The starting design is a 118-residue nanobody set against a DUF6894 domain-containing protein from Methylobacterium sp. R2-1, with all three CDRs touching the target. The structures are computed rather than measured, as is every verdict on whether an edit strengthens binding, weakens it or leaves it alone.

Target: MPRFFFHLRTPDGFDQDDVGLDLAGVECAYLEAYAAVPAISADLLREKANPYRHTLEIMDASGNLLMELPFSEVLEERRQPSPPDQRRRWHEAQAEMERTACLIADVQAEQAALRATLAETKRLLAEARKATGRT

Starting nanobody: QVQLQESGGGLVQAGGSLRLSCAASGSIFSIRYPGWYRQAPGKEREFVAAIRPFRGTKYADSVKGRFTISRDNAKNTVYLQMNSLKPEDTAVYYCAVSVRLSGDLLYWGQGTQVTVSS

Modelled complex:
Amino acid sequence: MPRFFFHLRTPDGFDQDDVGLDLAGVECAYLEAYAAVPAISADLLREKANPYRHTLEIMDASGNLLMELPFSEVLEERRQPSPPDQRRRWHEAQAEMERTACLIADVQAEQAALRATLAETKRLLAEARKATGRT
Amino acid sequence: QVQLQESGGGLVQAGGSLRLSCAASGSIFSIRYPGWYRQAPGKEREFVAAIRPFRGTKYADSVKGRFTISRDNAKNTVYLQMNSLKPEDTAVYYCAVSVRLSGDLLYWGQGTQVTVSS
Repeated sequence: MPRFFFHLRTPDGFDQDDVGLDLAGVECAYLEAYAAVPAISADLLREKANPYRHTLEIMDASGNLLMELPFSEVLEERRQPSPPDQRRRWHEAQAEMERTACLIADVQAEQAALRATLAETKRLLAEARKATGRT
Repeated sequence: QVQLQESGGGLVQAGGSLRLSCAASGSIFSIRYPGWYRQAPGKEREFVAAIRPFRGTKYADSVKGRFTISRDNAKNTVYLQMNSLKPEDTAVYYCAVSVRLSGDLLYWGQGTQVTVSS
């Protein structure tokens, strides 16, 4: 499963993500970053920093920059003068459902990889037992 | 699913040290965003330490300079080194891991008791 890194570019520097997240694809990485901006912005405001001066950079394990997500774009989209709360709640629910689907896909792929490893191990053990001809 | 098992708790005299461990099992991927929380009898669970995706490690003010969180990705394990322990550090300590960049959706361990005697 591919790993994506979510670096934070700040006015004075660059906060590197040295952990990353294993996600099904770049679309899941984008949704993860988009959903995280409000939480990171709240933390920045508590520390008296301006979230609008920040950008998430999504990179792959090879260090290729896949996407930039300026906080200003995310926060302005969420602040748009839209119709009543019902429409905004629908968009938030849909994004959360998509993130959940990405997480489920990640778990299922992990489980499948583990099952395949166990099956191969059992096969190799059975072959070894036949080859030794135990009596 | 991620399963978390804490260990290393116990009884220690004030001023002593303990090292807690939290091993993740059921997943071959590294521990993502680990943290430690504690709950004393009759109190709500409180934050102790975390390794964040940005801005480094974070500590509660009550433990800064005494506790150190670390991890070993090869062993899929996170540690909490607790030095200069005080009786008020007495609590059940929980390992927690977030699967989201926002820090939401924590998976919790079963907890390990730490008791600091005078």

Numbering is sequential along each chain, not by an antibody scheme. In CDR1, S27 and S30 hydrogen-bond to target E110 and R3 respectively, F29 rests against target D22, and R32 lies on target L21. In CDR2, F54 nestles among target L8, D15 and I40, while R55 forms a salt bridge with target E47. Framework R71 pairs with target D18. In CDR3, L101 sits against target F6 and A36 and hydrogen-bonds through its backbone to target E32. Its neighbour R100 leans on target L103, near the like charge of target R99.

Each variant is built on, and compared with, the best design so far, called the reference.

The first variant has R to K at position 32 and V to L at position 99, and the modelled interface is essentially unchanged in quality. Binder K32 still lies on target L21 and gains a salt bridge to target D22, but it also approaches the positive target R3. Binder L99 only grazes the surface, and S27 loses its hydrogen bond. Gains and losses may simply cancel.

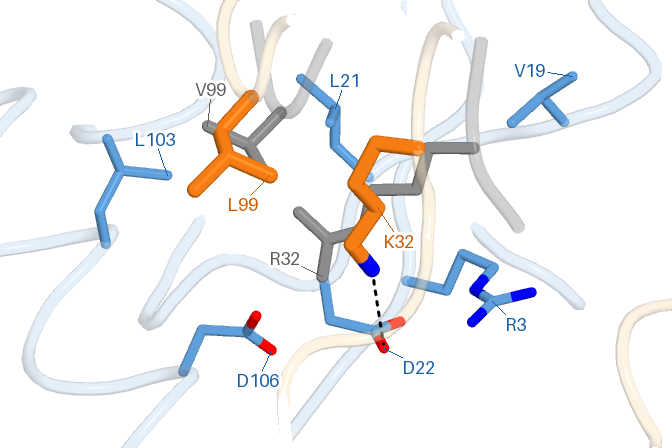
R to K at position 32 and V to L at position 99, with old side chains in gray, new ones in orange and target residues, including R3, L21 and D22, in blue. These views use one predicted model apiece and draw its polar contacts as dashes; some don't hold up in repeat predictions, and the text doesn't count them.

Combining R to Q at position 100 with L to N at position 101 is predicted to destabilize the complex greatly. The variant cannot be placed reliably, so its contacts are unknown. A plausible cost is that small, polar asparagine cannot replace leucine against the hydrophobic target F6 and A36, though the other edit may contribute.

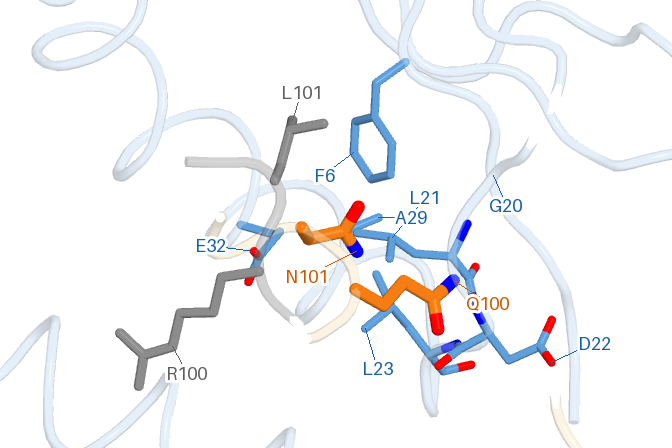
R to Q at position 100 and L to N at position 101, laid onto the earlier pose near target F6, L21 and E32.

With S to D at position 30 and R to L at position 32, the modelled interface holds about level. Binder D30 turns the hydrogen bond with target R3 into a salt bridge, and L32 covers target V19 as well as L21. Elsewhere, binder R52 gains a salt bridge to target E47 while R71 loses its own. The chemistry looks sensible but brings no net gain, so the start remains the reference.

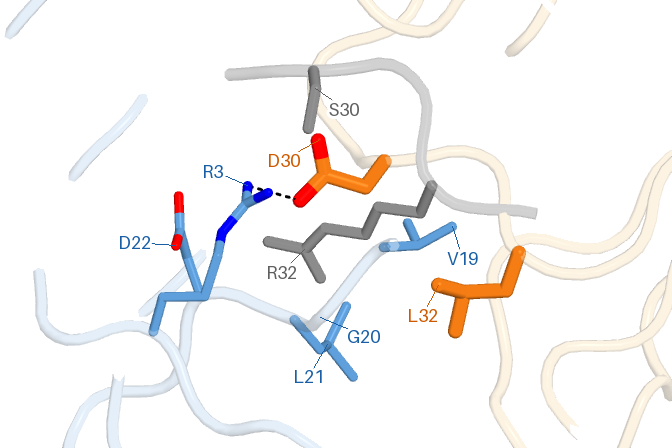
S to D at position 30 and R to L at position 32, beside target R3, V19 and L21.

Next come I to M at position 28 and R to T at position 100, and the modelled interface deteriorates. Binder I28 only brushes target E110 in the reference. Threonine removes a positive charge near target R99, but may also give up arginine's long reach to target L103. With no dependable pose for the variant, that remains a guess.

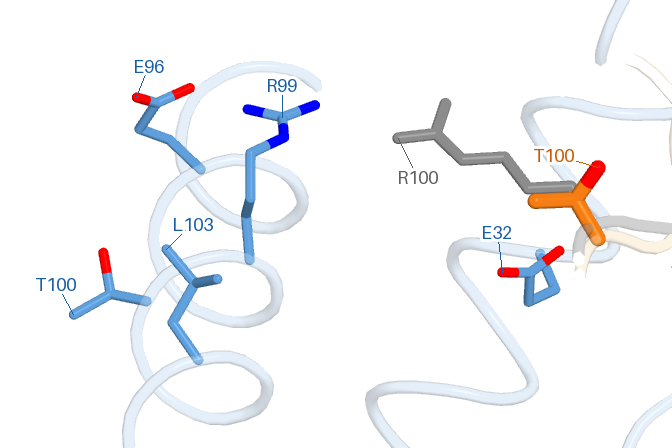
R to T at position 100, with target E32, R99 and L103.

The pairing of I to S at position 28 and L to P at position 101 is predicted to destabilize the complex. Again the placement is uncertain. Proline lacks both leucine's projecting side chain and a backbone NH, so it could compromise the contact with target F6 and A36 as well as the hydrogen bond to target E32.

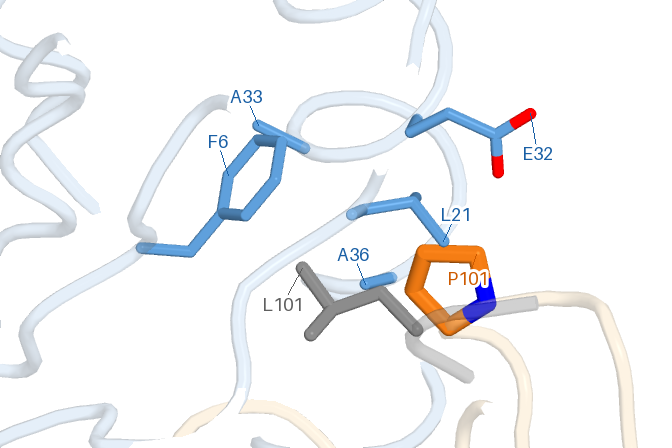
L to P at position 101, among target F6, E32 and A36.

With R to Y at position 32 and L to G at position 105, the modelled interface improves greatly. The pose shifts, and where arginine met only target L21, binder Y32 spreads over target D17, V19 and L21, hydrogen-bonding to D17 and the G20 backbone. A ring with a polar tip seems well suited to this mixed surface. Binder G105 has no lasting contact, where leucine skimmed target L103.

In the new pose, binder S30 also reaches target G20 and L21, binder R52 pairs with target E47, and binder R100 escapes target R99, although S27 loses its hydrogen bond. Either edit could drive the shift, and both are carried into the new reference.

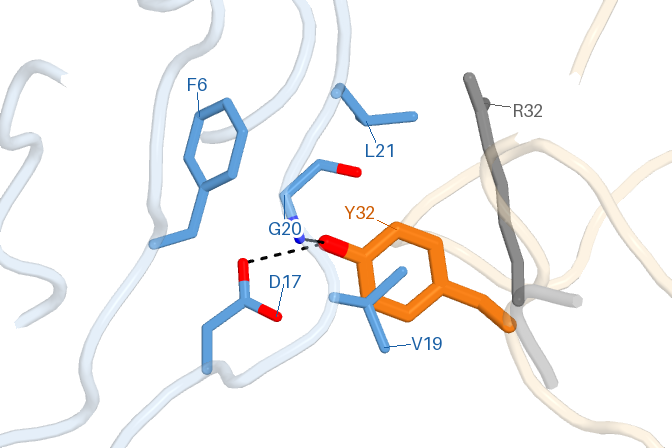
R to Y at position 32, with the old binder laid onto the new pose beside target D17, V19, G20 and L21.

A variant with S to P at position 30 and Y to D at position 33 is predicted to destabilize the complex. Proline touches target R3 and D22 but loses serine's hydrogen bonds to target R3 and G20. Binder Y33 lightly touched target I40 and D43, whereas D33 finds no stable partner and may be unwelcome near that acidic helix. The salt bridge from binder R52 also disappears.

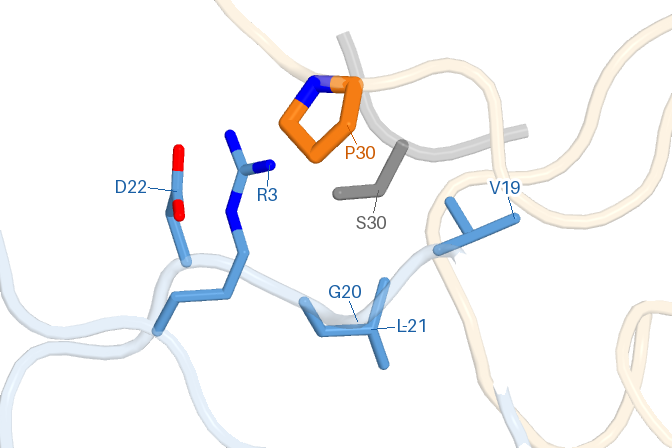
S to P at position 30, near target R3, G20 and D22.

After S to D at position 30 and Y to F at position 32, the modelled interface deteriorates sharply. Binder D30 pairs with target R3 but sits close to the negative target D22. Binder F32 lies against target L21 and D22 without either of tyrosine's hydrogen bonds, and R52 loses its salt bridge. Aspartate was tolerated in the starting background, so the damage probably reflects repulsion and lost polar contacts acting together.

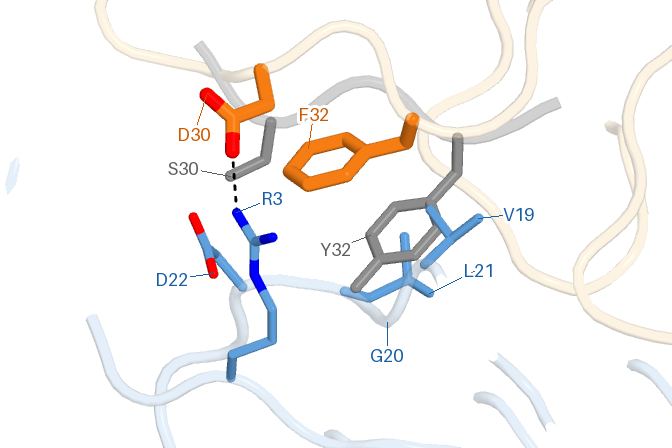
S to D at position 30 and Y to F at position 32, with the old binder laid onto the new pose near target R3, L21 and D22.

Together, F to R at position 29 and S to N at position 30 are predicted to stabilize the complex. Binder F29 has no persistent contact in the reference, whereas R29 forms a salt bridge with target D22 and a backbone hydrogen bond to target R3. Binder N30 stays against target L21 but gives up serine's hydrogen bonds, and binder R52 adds a salt bridge to target D43. The new pairings apparently outweigh those losses and the like charge of target R3. This variant becomes the reference.

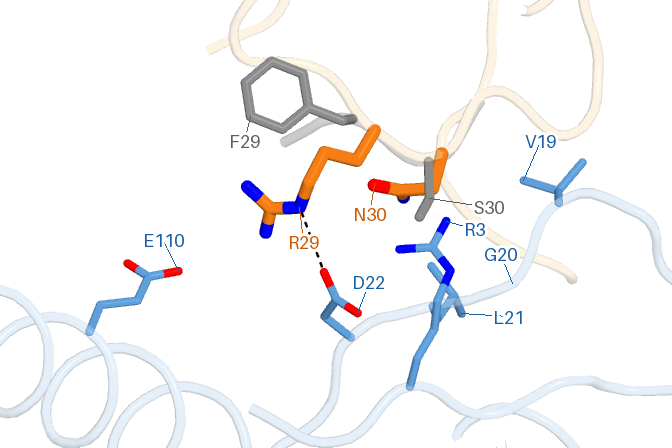
F to R at position 29 and S to N at position 30, with target R3, L21 and D22.

Given Y to R at position 32 and R to L at position 52, the modelled interface deteriorates. Binder R32 keeps much of tyrosine's footprint, including the hydrogen bond to the target G20 backbone, and forms a salt bridge with target D17. Binder L52, however, makes no sustained contact. Losing the salt bridges to target D43 and E47 is the likelier cost, though neither edit is tested alone.

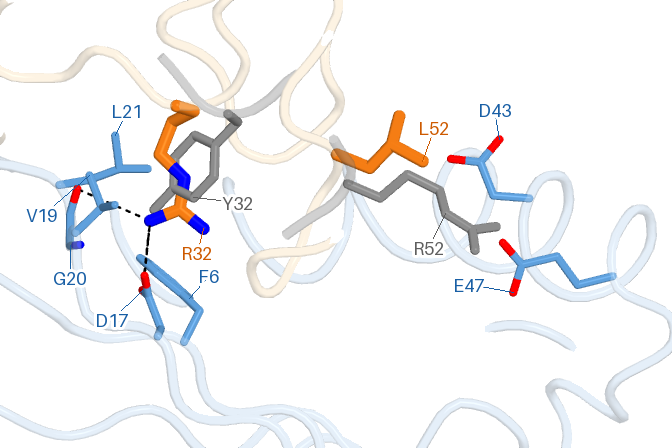
Y to R at position 32 and R to L at position 52, with target D17, G20, D43 and E47.

Making Y to N at position 32 and F to W at position 54 is predicted to destabilize the complex. Tryptophan keeps phenylalanine's contacts with target L8, D15, I40 and L56, and also touches target F6 and hydrogen-bonds to its backbone. The short binder N32 loses everything tyrosine held, and binder R52 lets go of target D43. Any benefit from the larger ring seems too small to compensate.

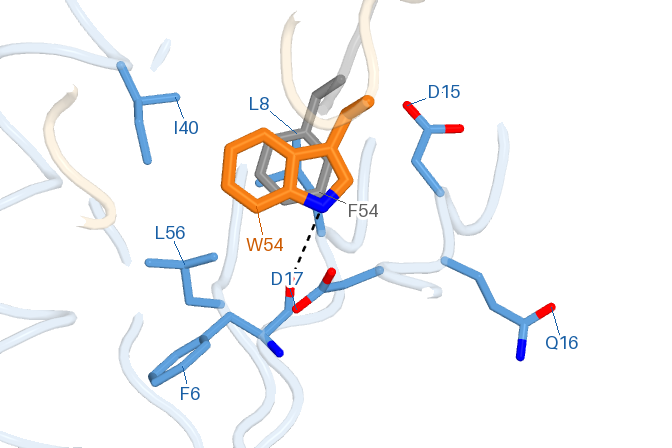
F to W at position 54, surrounded by target F6, L8, D15, I40 and L56.

With R to S at position 29 and Y to F at position 32, predicted stability stays about the same, and the reference stands. Binder S29 trades the salt bridge for a hydrogen bond to the target D22 backbone and removes the like charge beside target R3. Binder F32 touches only target L21, but binder N30 now hydrogen-bonds to the target G20 backbone. Tyrosine's hydroxyl thus looks dispensable in this setting, perhaps because a neighbour takes over part of its job.

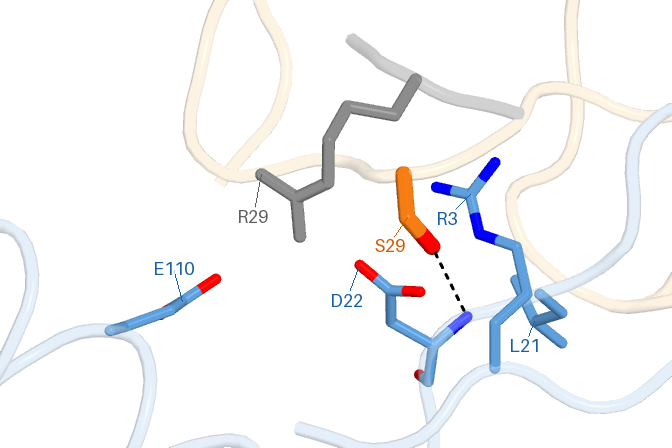
R to S at position 29, beside target R3, L21 and D22.

For R to Y at position 29 and N to L at position 30, the modelled interface deteriorates severely. Binder Y29 fails to engage, forfeiting arginine's links to target D22 and R3. Binder L30 covers more than asparagine did, touching target R3, V19, G20 and L21, but its side chain cannot hydrogen-bond. Extra nonpolar contact appears a poor substitute for polar pairing on this charged edge.

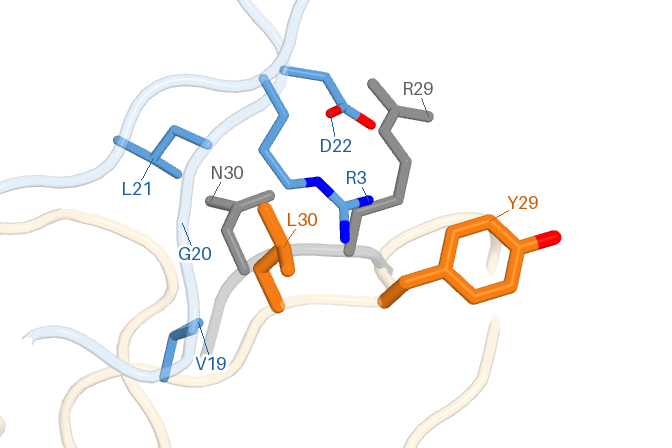
R to Y at position 29 and N to L at position 30, with the old binder laid onto the new pose near target R3, V19, L21 and D22.

Introducing I to T at position 28 and V to L at position 99 is predicted to stabilize the complex. The edited residues' contacts do not explain why: position 28 has no regular partner before or after, and position 99 still only grazes target L21. Binder N30 does gain hydrogen bonds to target R3 and the D22 backbone, suggesting an indirect effect on how CDR1 settles. Both edits are kept.

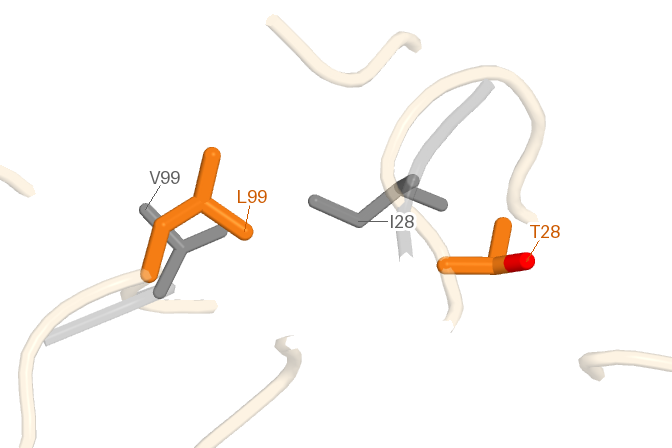
I to T at position 28 and V to L at position 99, with no target residue close enough to be drawn.

With Y to I at position 32 and L to H at position 101, the modelled interface deteriorates drastically. No trustworthy pose emerges, so only the old contacts offer clues. Isoleucine has neither tyrosine's ring nor its hydroxyl for the target loop from D17 to L21, and histidine is a more polar partner than leucine for target F6 and A36. Two anchors may be weakened at once.

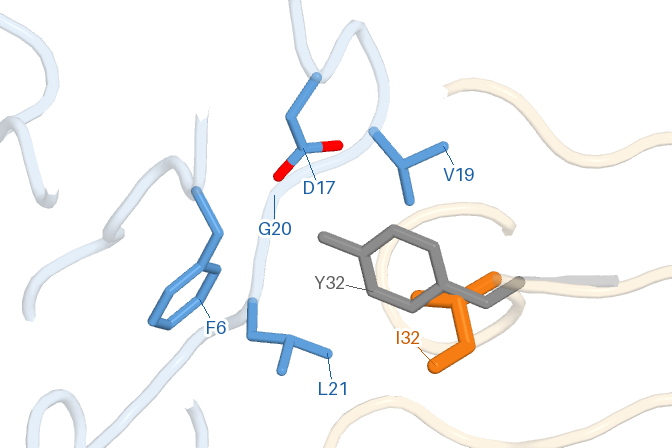
Y to I at position 32, laid onto the earlier pose beside target D17, V19, G20 and L21.

The best design overall therefore carries I to T at position 28, F to R at position 29, S to N at position 30, R to Y at position 32, V to L at position 99 and L to G at position 105. Its modelled interface improves greatly on the start and is predicted with confidence.

Final nanobody: QVQLQESGGGLVQAGGSLRLSCAASGSTRNIYYPGWYRQAPGKEREFVAAIRPFRGTKYADSVKGRFTISRDNAKNTVYLQMNSLKPEDTAVYYCAVSLRLSGDGLYWGQGTQVTVSS

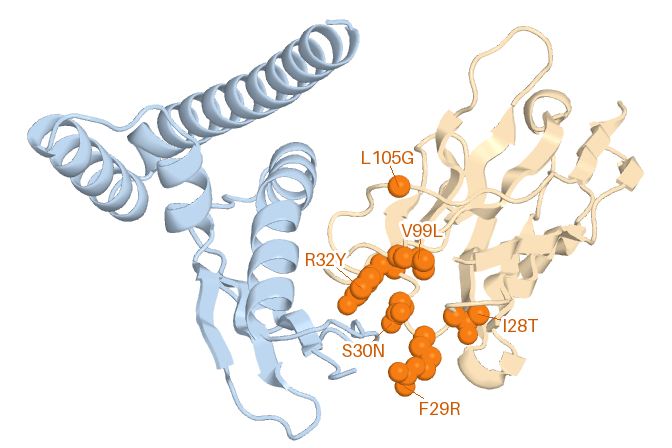
The whole final complex, with the target in pale blue, the binder in pale orange and side chains that differ from the start as orange spheres.

The predictions favor a binder that combines hydrophobic anchors with polar partners for this target's many acidic residues. In CDR1, that means an aromatic at position 32, preferably tyrosine, lying along the target loop from D17 to L21. Beside it, positions 29 and 30 suit polar residues able to bond with target R3, D22 or the nearby backbone, such as arginine or serine followed by asparagine. In CDR2, it means an aromatic at position 54 against target F6, L8, I40 and L56, with binder R52, R55 and K58 supplying positive charge to target D43 and E47. In CDR3, it means leucine at position 101 on target F6 and A36, supported by binder R100, which ends up salt-bridged to target E32. Binder T28, L99 and G105 accompany predicted gains but make little or no direct contact.

Because the edits all come in pairs, single-position preferences remain inferences. With that caveat, the predictions favor avoiding polar residues or proline at position 101, losing the arginine at position 52 or 100, asparagine or isoleucine at position 32, and edits that strip hydrogen bonds from CDR1 without replacing them or bring negative charge close to target D22.